# Substitutions in a minibinder against DNA gyrase inhibitory protein

The target is DNA gyrase inhibitory protein from Gammaproteobacteria.

Target sequence: MNYEIKQEEKRTVAGFHLVGPWEQTVKKGFEQLMMWVDSKNIVPKEWVAVYYDNPDETPAEKLRCDTVVTVPGYFTLPENSEGVILTEITGGQYAVAGSSCSR

Starting minibinder sequence: MSRRPPDIRVGYPLDGDGRGLVQIKSPEILARALRSPRFQRLLARGARAANRRPDRLSEEEVARYLASFAEALER

Predicted structure:
Amino acid sequence: MNYEIKQEEKRTVAGFHLVGPWEQTVKKGFEQLMMWVDSKNIVPKEWVAVYYDNPDETPAEKLRCDTVVTVPGYFTLPENSEGVILTEITGGQYAVAGSSCSR
Amino acid sequence: MSRRPPDIRVGYPLDGDGRGLVQIKSPEILARALRSPRFQRLLARGARAANRRPDRLSEEEVARYLASFAEALER
Repeated sequence: MNYEIKQEEKRTVAGFHLVGPWEQTVKKGFEQLMMWVDSKNIVPKEWVAVYYDNPDETPAEKLRCDTVVTVPGYFTLPENSEGVILTEITGGQYAVAGSSCSR
Repeated sequence: MSRRPPDIRVGYPLDGDGRGLVQIKSPEILARALRSPRFQRLLARGARAANRRPDRLSEEEVARYLASFAEALER
């Protein structure tokens, strides 16, 4: 399977910032995100994990990640969205590879 | 003509400092992935691969990694 170089647009995202071993925090973060999205009746386009650190250089307990959904650029956080961040994933050139599950 | 959007995409910014992305198409696929301890381990491994510079990733490593995601989602 090959990767390709793609120009990606800037993406507005909302979700949770977590610190700790990614094996724990990514699961916890997506679980929190699913509850928030459902409670606010948000219909997201994509679900994204963002991994900020090089795990070869950063201790597991200090690793950072975000678990977020893409939202429209005009999106603002609803009432009672404590702990939810609203930020952007930078546009630019990305190396991208994908996989599909049959069924 | 027969291209479909992938269920899972891995991306790395070419001018960024190891900010890898794993993008999942739908909440159904995400829910299945979260029930799978194997998928959760693959997310941690994917973060390592995604946060290395793209010019150092082997095509074989990426292919095996993505195939493992598809397999984990089926179980």

All structures and outcomes described here are computational predictions, not laboratory measurements.

## Step 1: A to N at position 63

Carrying A to N at position 63, the binder is predicted to be essentially unchanged in binding. In the binder's third helix, alanine rests against the target's M1, whereas asparagine only grazes M1 and Y3, suggesting that the original contact contributes little. The starting design remains the template, meaning the best design so far and the basis of the next step.

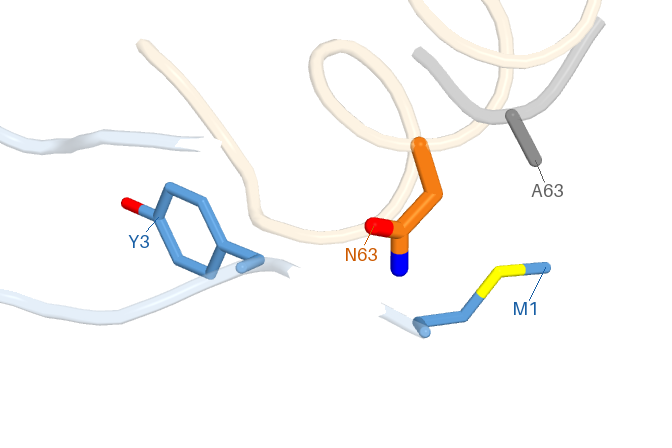
A to N at position 63 beside target M1 and Y3, with the old side chain in gray, the new one in orange and target residues in blue. Dashes in these pictures mark polar contacts in a single prediction; the description keeps to bonds found in a majority of the models.

## Step 2: P to Y at position 54

With P to Y at position 54, predicted binding is on par with the template. Neither residue makes a lasting contact with the target from this binder loop, so the aromatic ring apparently finds nothing to engage. The substitution is set aside.

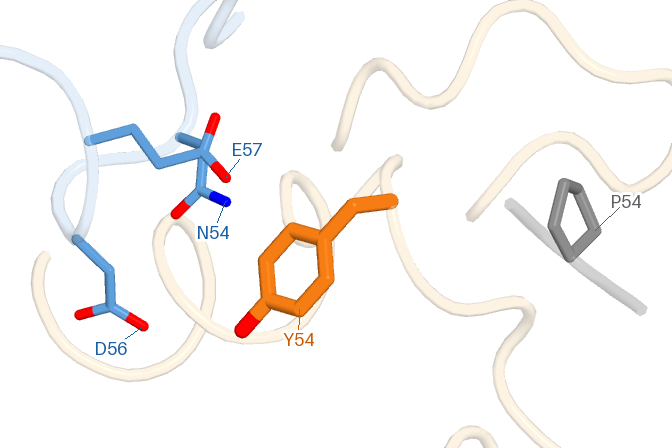
P to Y at position 54, with the old binder superposed on the new pose and target N54, D56 and E57 shown.

## Step 3: L to A at position 30 and L to F at position 43

The variant combining L to A at position 30 with L to F at position 43 underperforms the template in modelled binding. In the binder's first helix, L30 lies against the target's hydrophobic F30, M34 and W47, while alanine keeps no stable contact. In the second helix, position 43 exchanges target V26 for Y51. Either change could be responsible, and neither is kept.

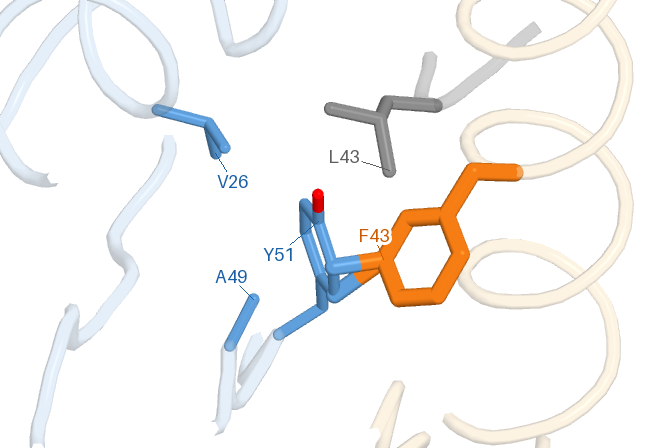
L to F at position 43, with target V26, A49 and Y51.

## Step 4: V to A at position 10 and A to V at position 70

Together, V to A at position 10 and A to V at position 70 are predicted to leave complex formation unaffected. Position 10, in the binder's first strand, pairs with target A97 through the backbone, a hydrogen bond that alanine preserves. In the third helix, A70 only brushes target S99, while valine settles against G98 and S99. The pair brings no net benefit, and the template stands.

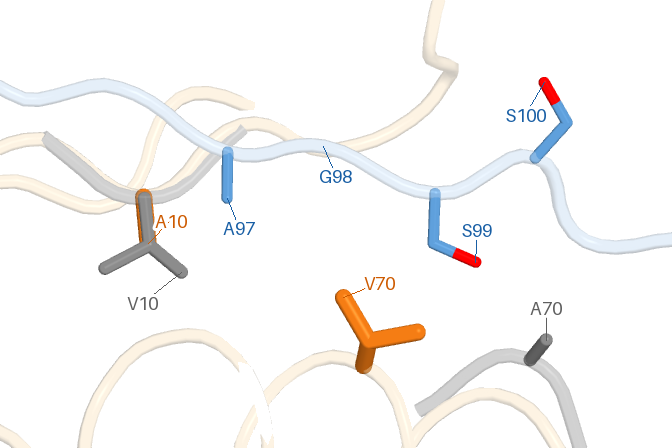
V to A at position 10 and A to V at position 70, with target A97, G98, S99 and S100.

## Step 5: Q to N at position 23 and R to Y at position 48

Once Q to N at position 23 and R to Y at position 48 are introduced, the binder is expected to bind much as before. In its second strand, the shorter amide retains both the hydrogen bond to target R11 and the contact with V48. In its second helix, R48 touches target P55, while tyrosine also reaches W22 and L63 and hydrogen-bonds to E23. A broader footprint evidently need not mean a better design, and the pair is not retained.

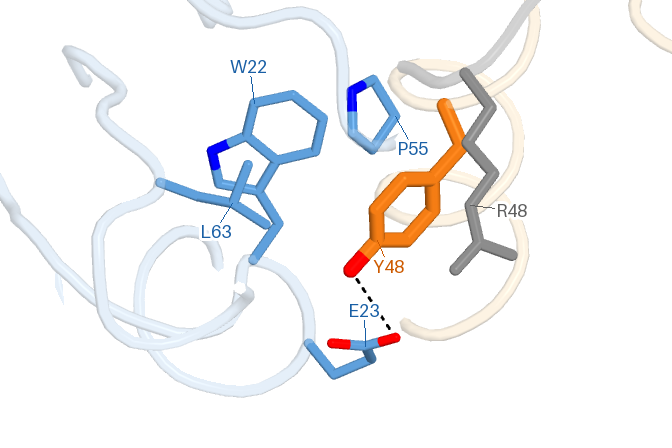
R to Y at position 48, with target W22, E23, P55 and L63.

## Step 6: L to A at position 30

Carrying L to A at position 30 alone, the binder is impaired in predicted binding. Leucine covers the target's F30, M34 and W47, but alanine only skims the last two, and a new contact between binder I24 and target F30 does not compensate. The patch appears to need a nonpolar side chain long enough to bury it, which could also account for step 3. The template keeps L30.

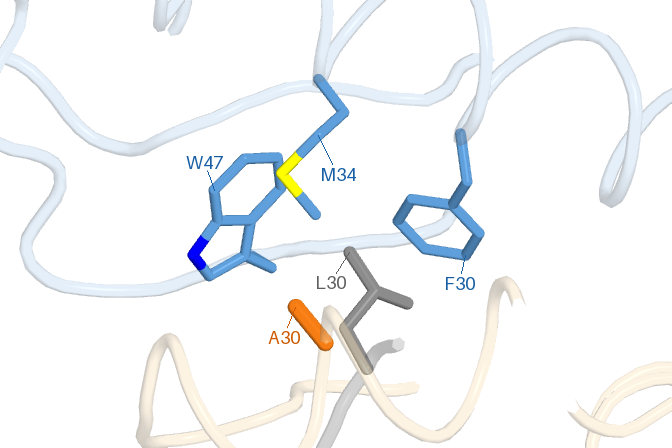
L to A at position 30, with target F30, M34 and W47.

## Step 7: L to Q at position 14 and R to I at position 19

With L to Q at position 14 and R to I at position 19, computed binding is level with the template. Both positions lie in binder loops. Glutamine preserves leucine's contacts with target I5, Q93 and Y94, including the backbone hydrogen bond to Q93, and isoleucine meets target Y52 as arginine does. These contacts seem tolerant of altered polarity, and the template is unchanged.

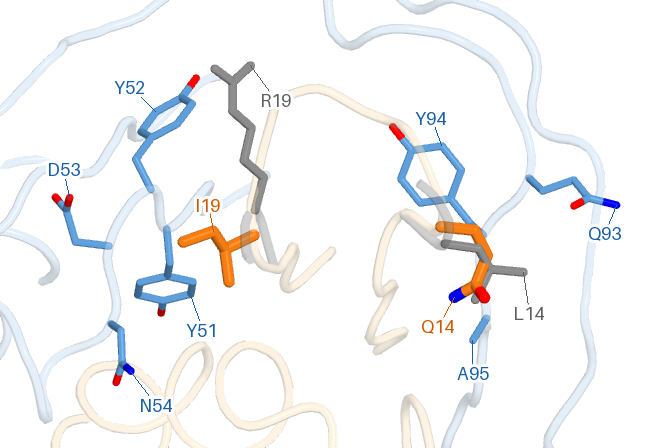
L to Q at position 14 and R to I at position 19, with target residues including Y52, Q93 and Y94.

## Step 8: G to Y at position 20 and P to N at position 27

The variant with G to Y at position 20 and P to N at position 27 outperforms the template in predicted binding. In the binder's second strand, G20 offers target Y51 only a backbone hydrogen bond; tyrosine keeps this and adds packing against the same residue. In the first helix, proline and asparagine both lie against target W47.

Aromatic packing and tyrosine's greater preference for strands are plausible causes, although the two substitutions cannot be credited separately. Both enter the template.

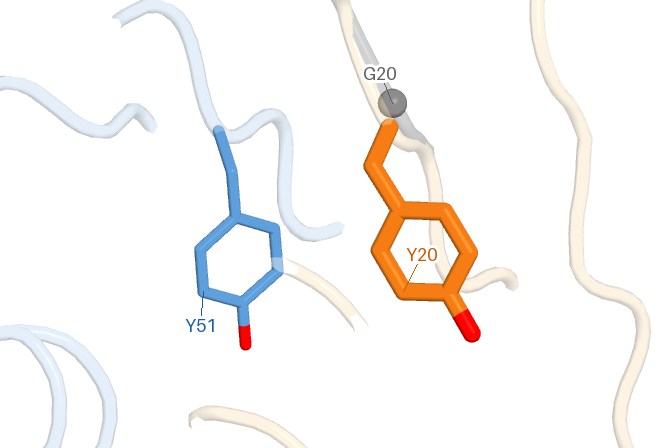
G to Y at position 20, with target Y51.

## Step 9: L to H at position 34 and E to V at position 59

L to H at position 34 and E to V at position 59 have no clear effect on modelled complex formation. In the binder's first helix, histidine keeps leucine's contact with target K27 but trades F30 for E31 and M34. In the third helix, valine leans on target Y3 just as glutamate does, suggesting that this contact needs no charge. Neither substitution is carried forward.

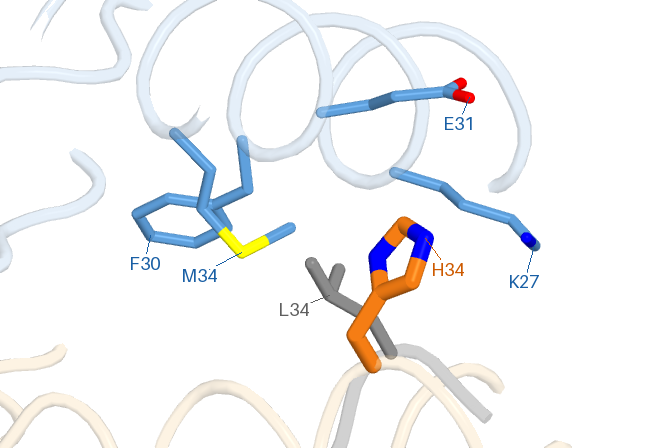
L to H at position 34, with target K27, F30, E31 and M34.

## Step 10: N to L at position 51

Once N to L at position 51 is made, the binder is predicted to bind the target more tightly. Asparagine, in the binder's second helix, hydrogen-bonds to the backbone of target Y51 and D53. Leucine gives up those bonds and nestles among the target's W22, Y51 and Y52, while the binder's third helix gains contacts with target M1, Y3 and C101.

Burying a nonpolar side chain among aromatic rings probably repays more than hydrogen bonds that an amide could equally make with water. L51 joins the template.

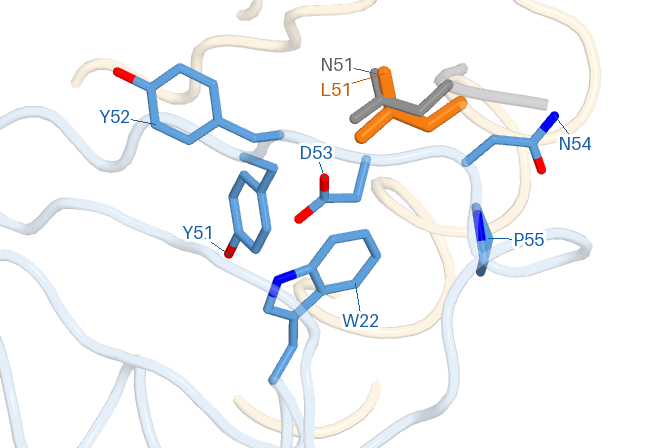
N to L at position 51, with target W22 and Y51 through P55.

## Step 11: I to V at position 24 and N to P at position 27

Carrying I to V at position 24 and N to P at position 27, the binder is severely impaired in predicted binding. Locally, little changes: position 24 in the second strand keeps its backbone hydrogen bond with target W47, and the restored proline touches W47 as asparagine does. Farther away, binder A44 loses its contact with target E23, binder R48 loses its salt bridge to the same residue, and binder L51 shifts from target Y52 to D53. These contacts do not reveal which substitution is responsible, and both are discarded.

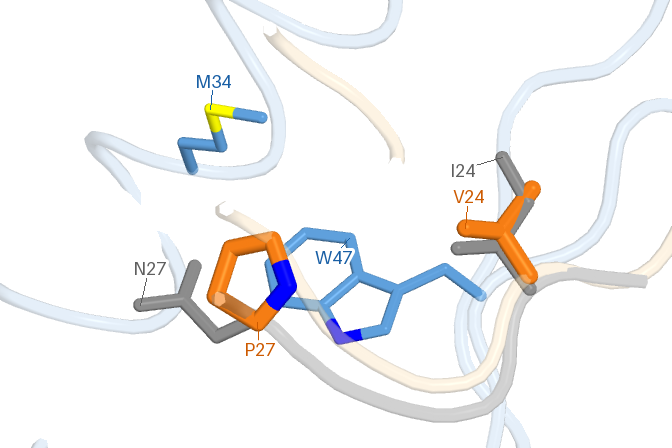
I to V at position 24 and N to P at position 27, with target M34 and W47.

## Step 12: R to E at position 9 and G to R at position 18

With R to E at position 9 and G to R at position 18, binding is predicted to be far tighter than the template's. In the binder's first strand, R9 forms salt bridges with target E8 and E46 but sits near the positive K6 and R11. Glutamate instead bridges to target K6 and lies against V96 and G98, although it has a like-charged neighbor in E8. Binder Y12 also gains a contact with target Y3.

At loop position 18, glycine lightly touches target Y51, Y52 and D53, and arginine has no persistent partner. A better charge match at position 9 is therefore the likelier explanation, but an indirect contribution from R18 cannot be excluded. Both substitutions pass into the template.

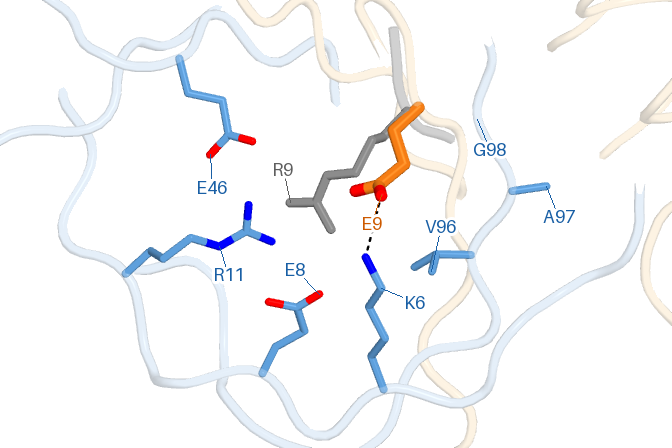
R to E at position 9, with target K6, E8, R11, E46 and V96 through G98.

## Step 13: A to P at position 70

The variant with A to P at position 70 falls short of the template in computed binding. Both residues make only glancing contacts, alanine with target S100 and C101 and proline with S99. Since valine is tolerated here in step 4, the likely problem is that proline, lacking a backbone amide hydrogen, disturbs the third helix. Binder E9, Y12 and R32 also lose contacts, and the template retains alanine.

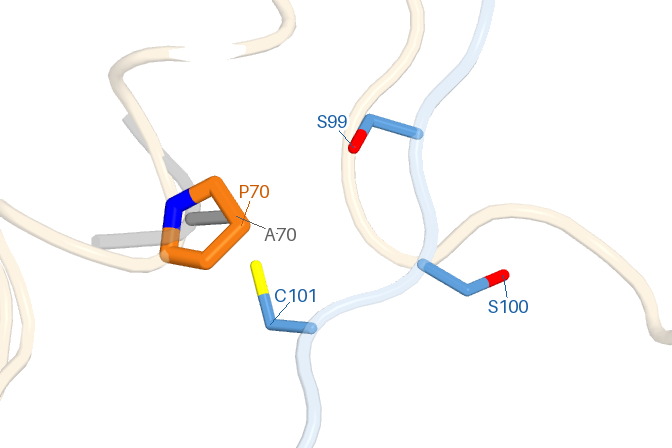
A to P at position 70, with target S99, S100 and C101.

## Step 14: L to W at position 51

L to W at position 51 is predicted to strongly disfavor complex formation. In the current template, leucine fits against target W22, Y51, Y52 and D53. Tryptophan extends to target N54 and P55 and hydrogen-bonds to the D53 backbone, but loses Y51. Taken with step 10, this suggests a site that rewards a nonpolar side chain of moderate size and accommodates the bulky indole poorly. Leucine stays.

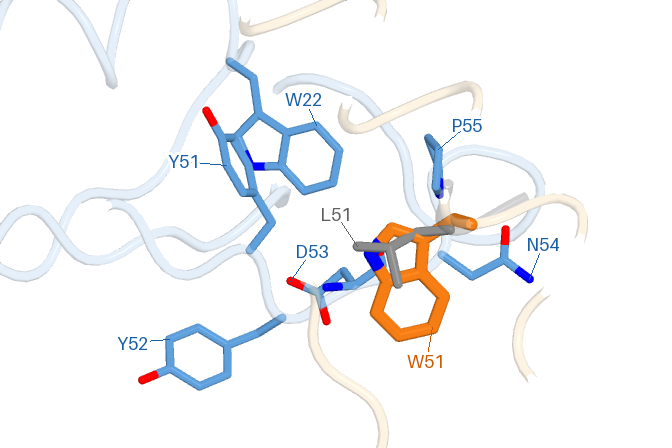
L to W at position 51, with target W22 and Y51 through P55.

## Step 15: I to V at position 24

Once I to V at position 24 is made on its own, the binder is expected to bind much more loosely. The backbone hydrogen bond with target W47 survives, while elsewhere binder Y12 and R56 lose touch with target Y3, and R56 also with A95. The local contacts do not explain so large a penalty for removing one carbon; altered packing within the binder is one possibility. This substitution may also suffice to explain step 11, and isoleucine is retained.

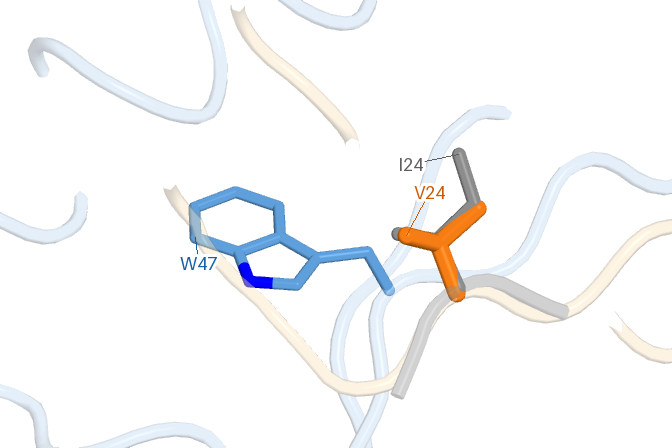
I to V at position 24, with target W47.

## Step 16: P to N at position 13

Carrying P to N at position 13, the binder is greatly weakened in modelled binding. Proline, at the end of the binder's first strand, rests on target Y94. Asparagine keeps that contact and adds a hydrogen bond, but binder E9, Y12 and L21 lose their packing with target G98, Y3 and V48, respectively. Proline's rigid ring may hold the strand in a shape worth more than the added bond. The template keeps P13.

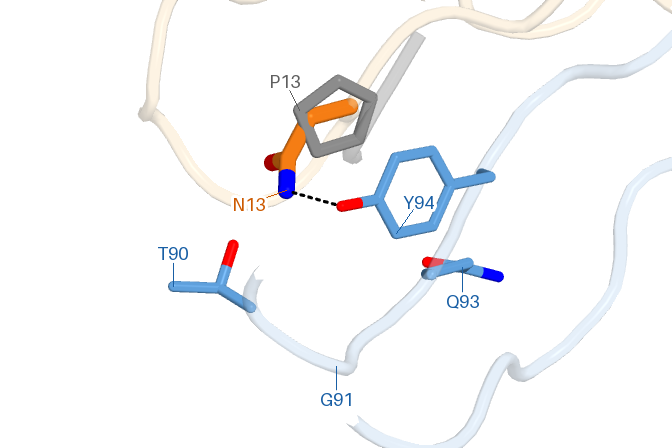
P to N at position 13, with target T90, G91, Q93 and Y94.

## Step 17: Y to W at position 12 and R to Y at position 19

With Y to W at position 12 and R to Y at position 19, predicted binding is far looser than the template's. In the binder's first strand, tryptophan maintains the backbone hydrogen bond with target A95 but lies against A95 instead of Y3. At loop position 19, tyrosine preserves arginine's contacts with target V50 and Y52 and adds a hydrogen bond to Y94.

Poor accommodation of tryptophan is plausible, but neither substitution is tested alone, and the Y3 contact also disappears in variants that leave position 12 intact. Both are rejected.

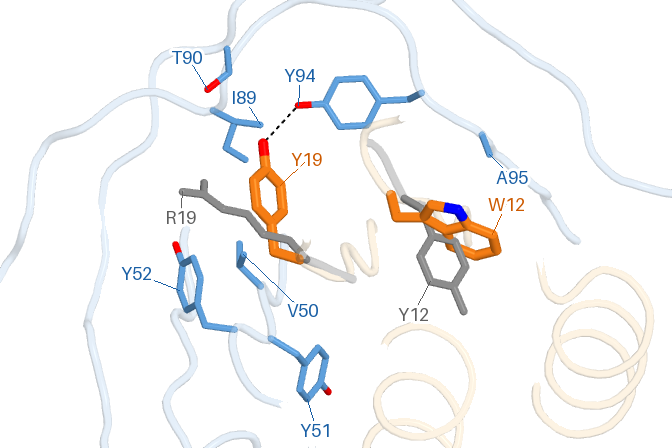
Y to W at position 12 and R to Y at position 19, with target residues including V50, Y52, Y94 and A95.

## The resulting design

The best design overall is the template established in step 12, which is predicted to bind far better than the starting design, with a confidently modelled interface. It carries R to E at position 9, G to R at position 18, G to Y at position 20, P to N at position 27 and N to L at position 51.

Final sequence: MSRRPPDIEVGYPLDGDRRYLVQIKSNEILARALRSPRFQRLLARGARAALRRPDRLSEEEVARYLASFAEALER

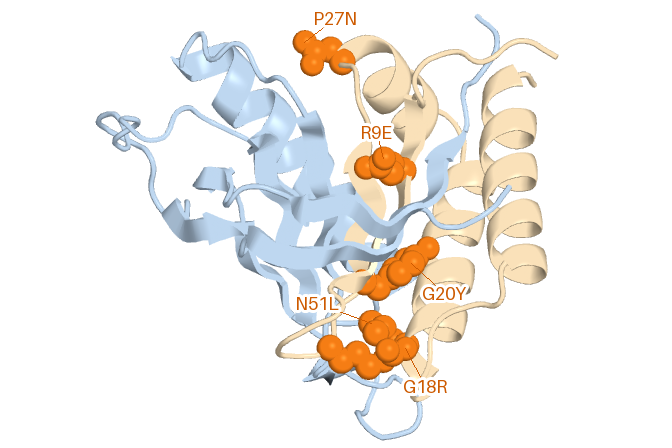
The whole final complex, with the target in pale blue, the binder in pale orange and side chains that differ from the start as orange spheres.

## What the target asks of a binder

The predictions favor a binder whose two strands pair with the target's backbone: positions 7 to 14 run along target Q93 to S99, and positions 20 to 24 along target W47 to Y51. On this framework, they favor leucine at position 30 against the target's F30, M34 and W47, and leucine at position 51 among its W22, Y51 and Y52. Binder I24 and P13 are strongly preferred to the alternatives tried, perhaps because they maintain the binder's shape. Glutamate at position 9 beside target K6 and tyrosine at position 20 against target Y51 also appear favorable, although their gains are seen only alongside binder R18 and N27, respectively.

The substitutions tried at binder positions 10, 14, 23, 34, 48, 54, 59 and 63, mostly in pairs, make little predicted difference. The predictions argue against shortening the binder's L30 or I24, exchanging P13 for asparagine, placing proline at helical position 70, and introducing tryptophan at position 51 or, less certainly, position 12. Overall, they favor nonpolar side chains of fitting size at the hydrophobic patches over extra bulk or additional hydrogen bonds.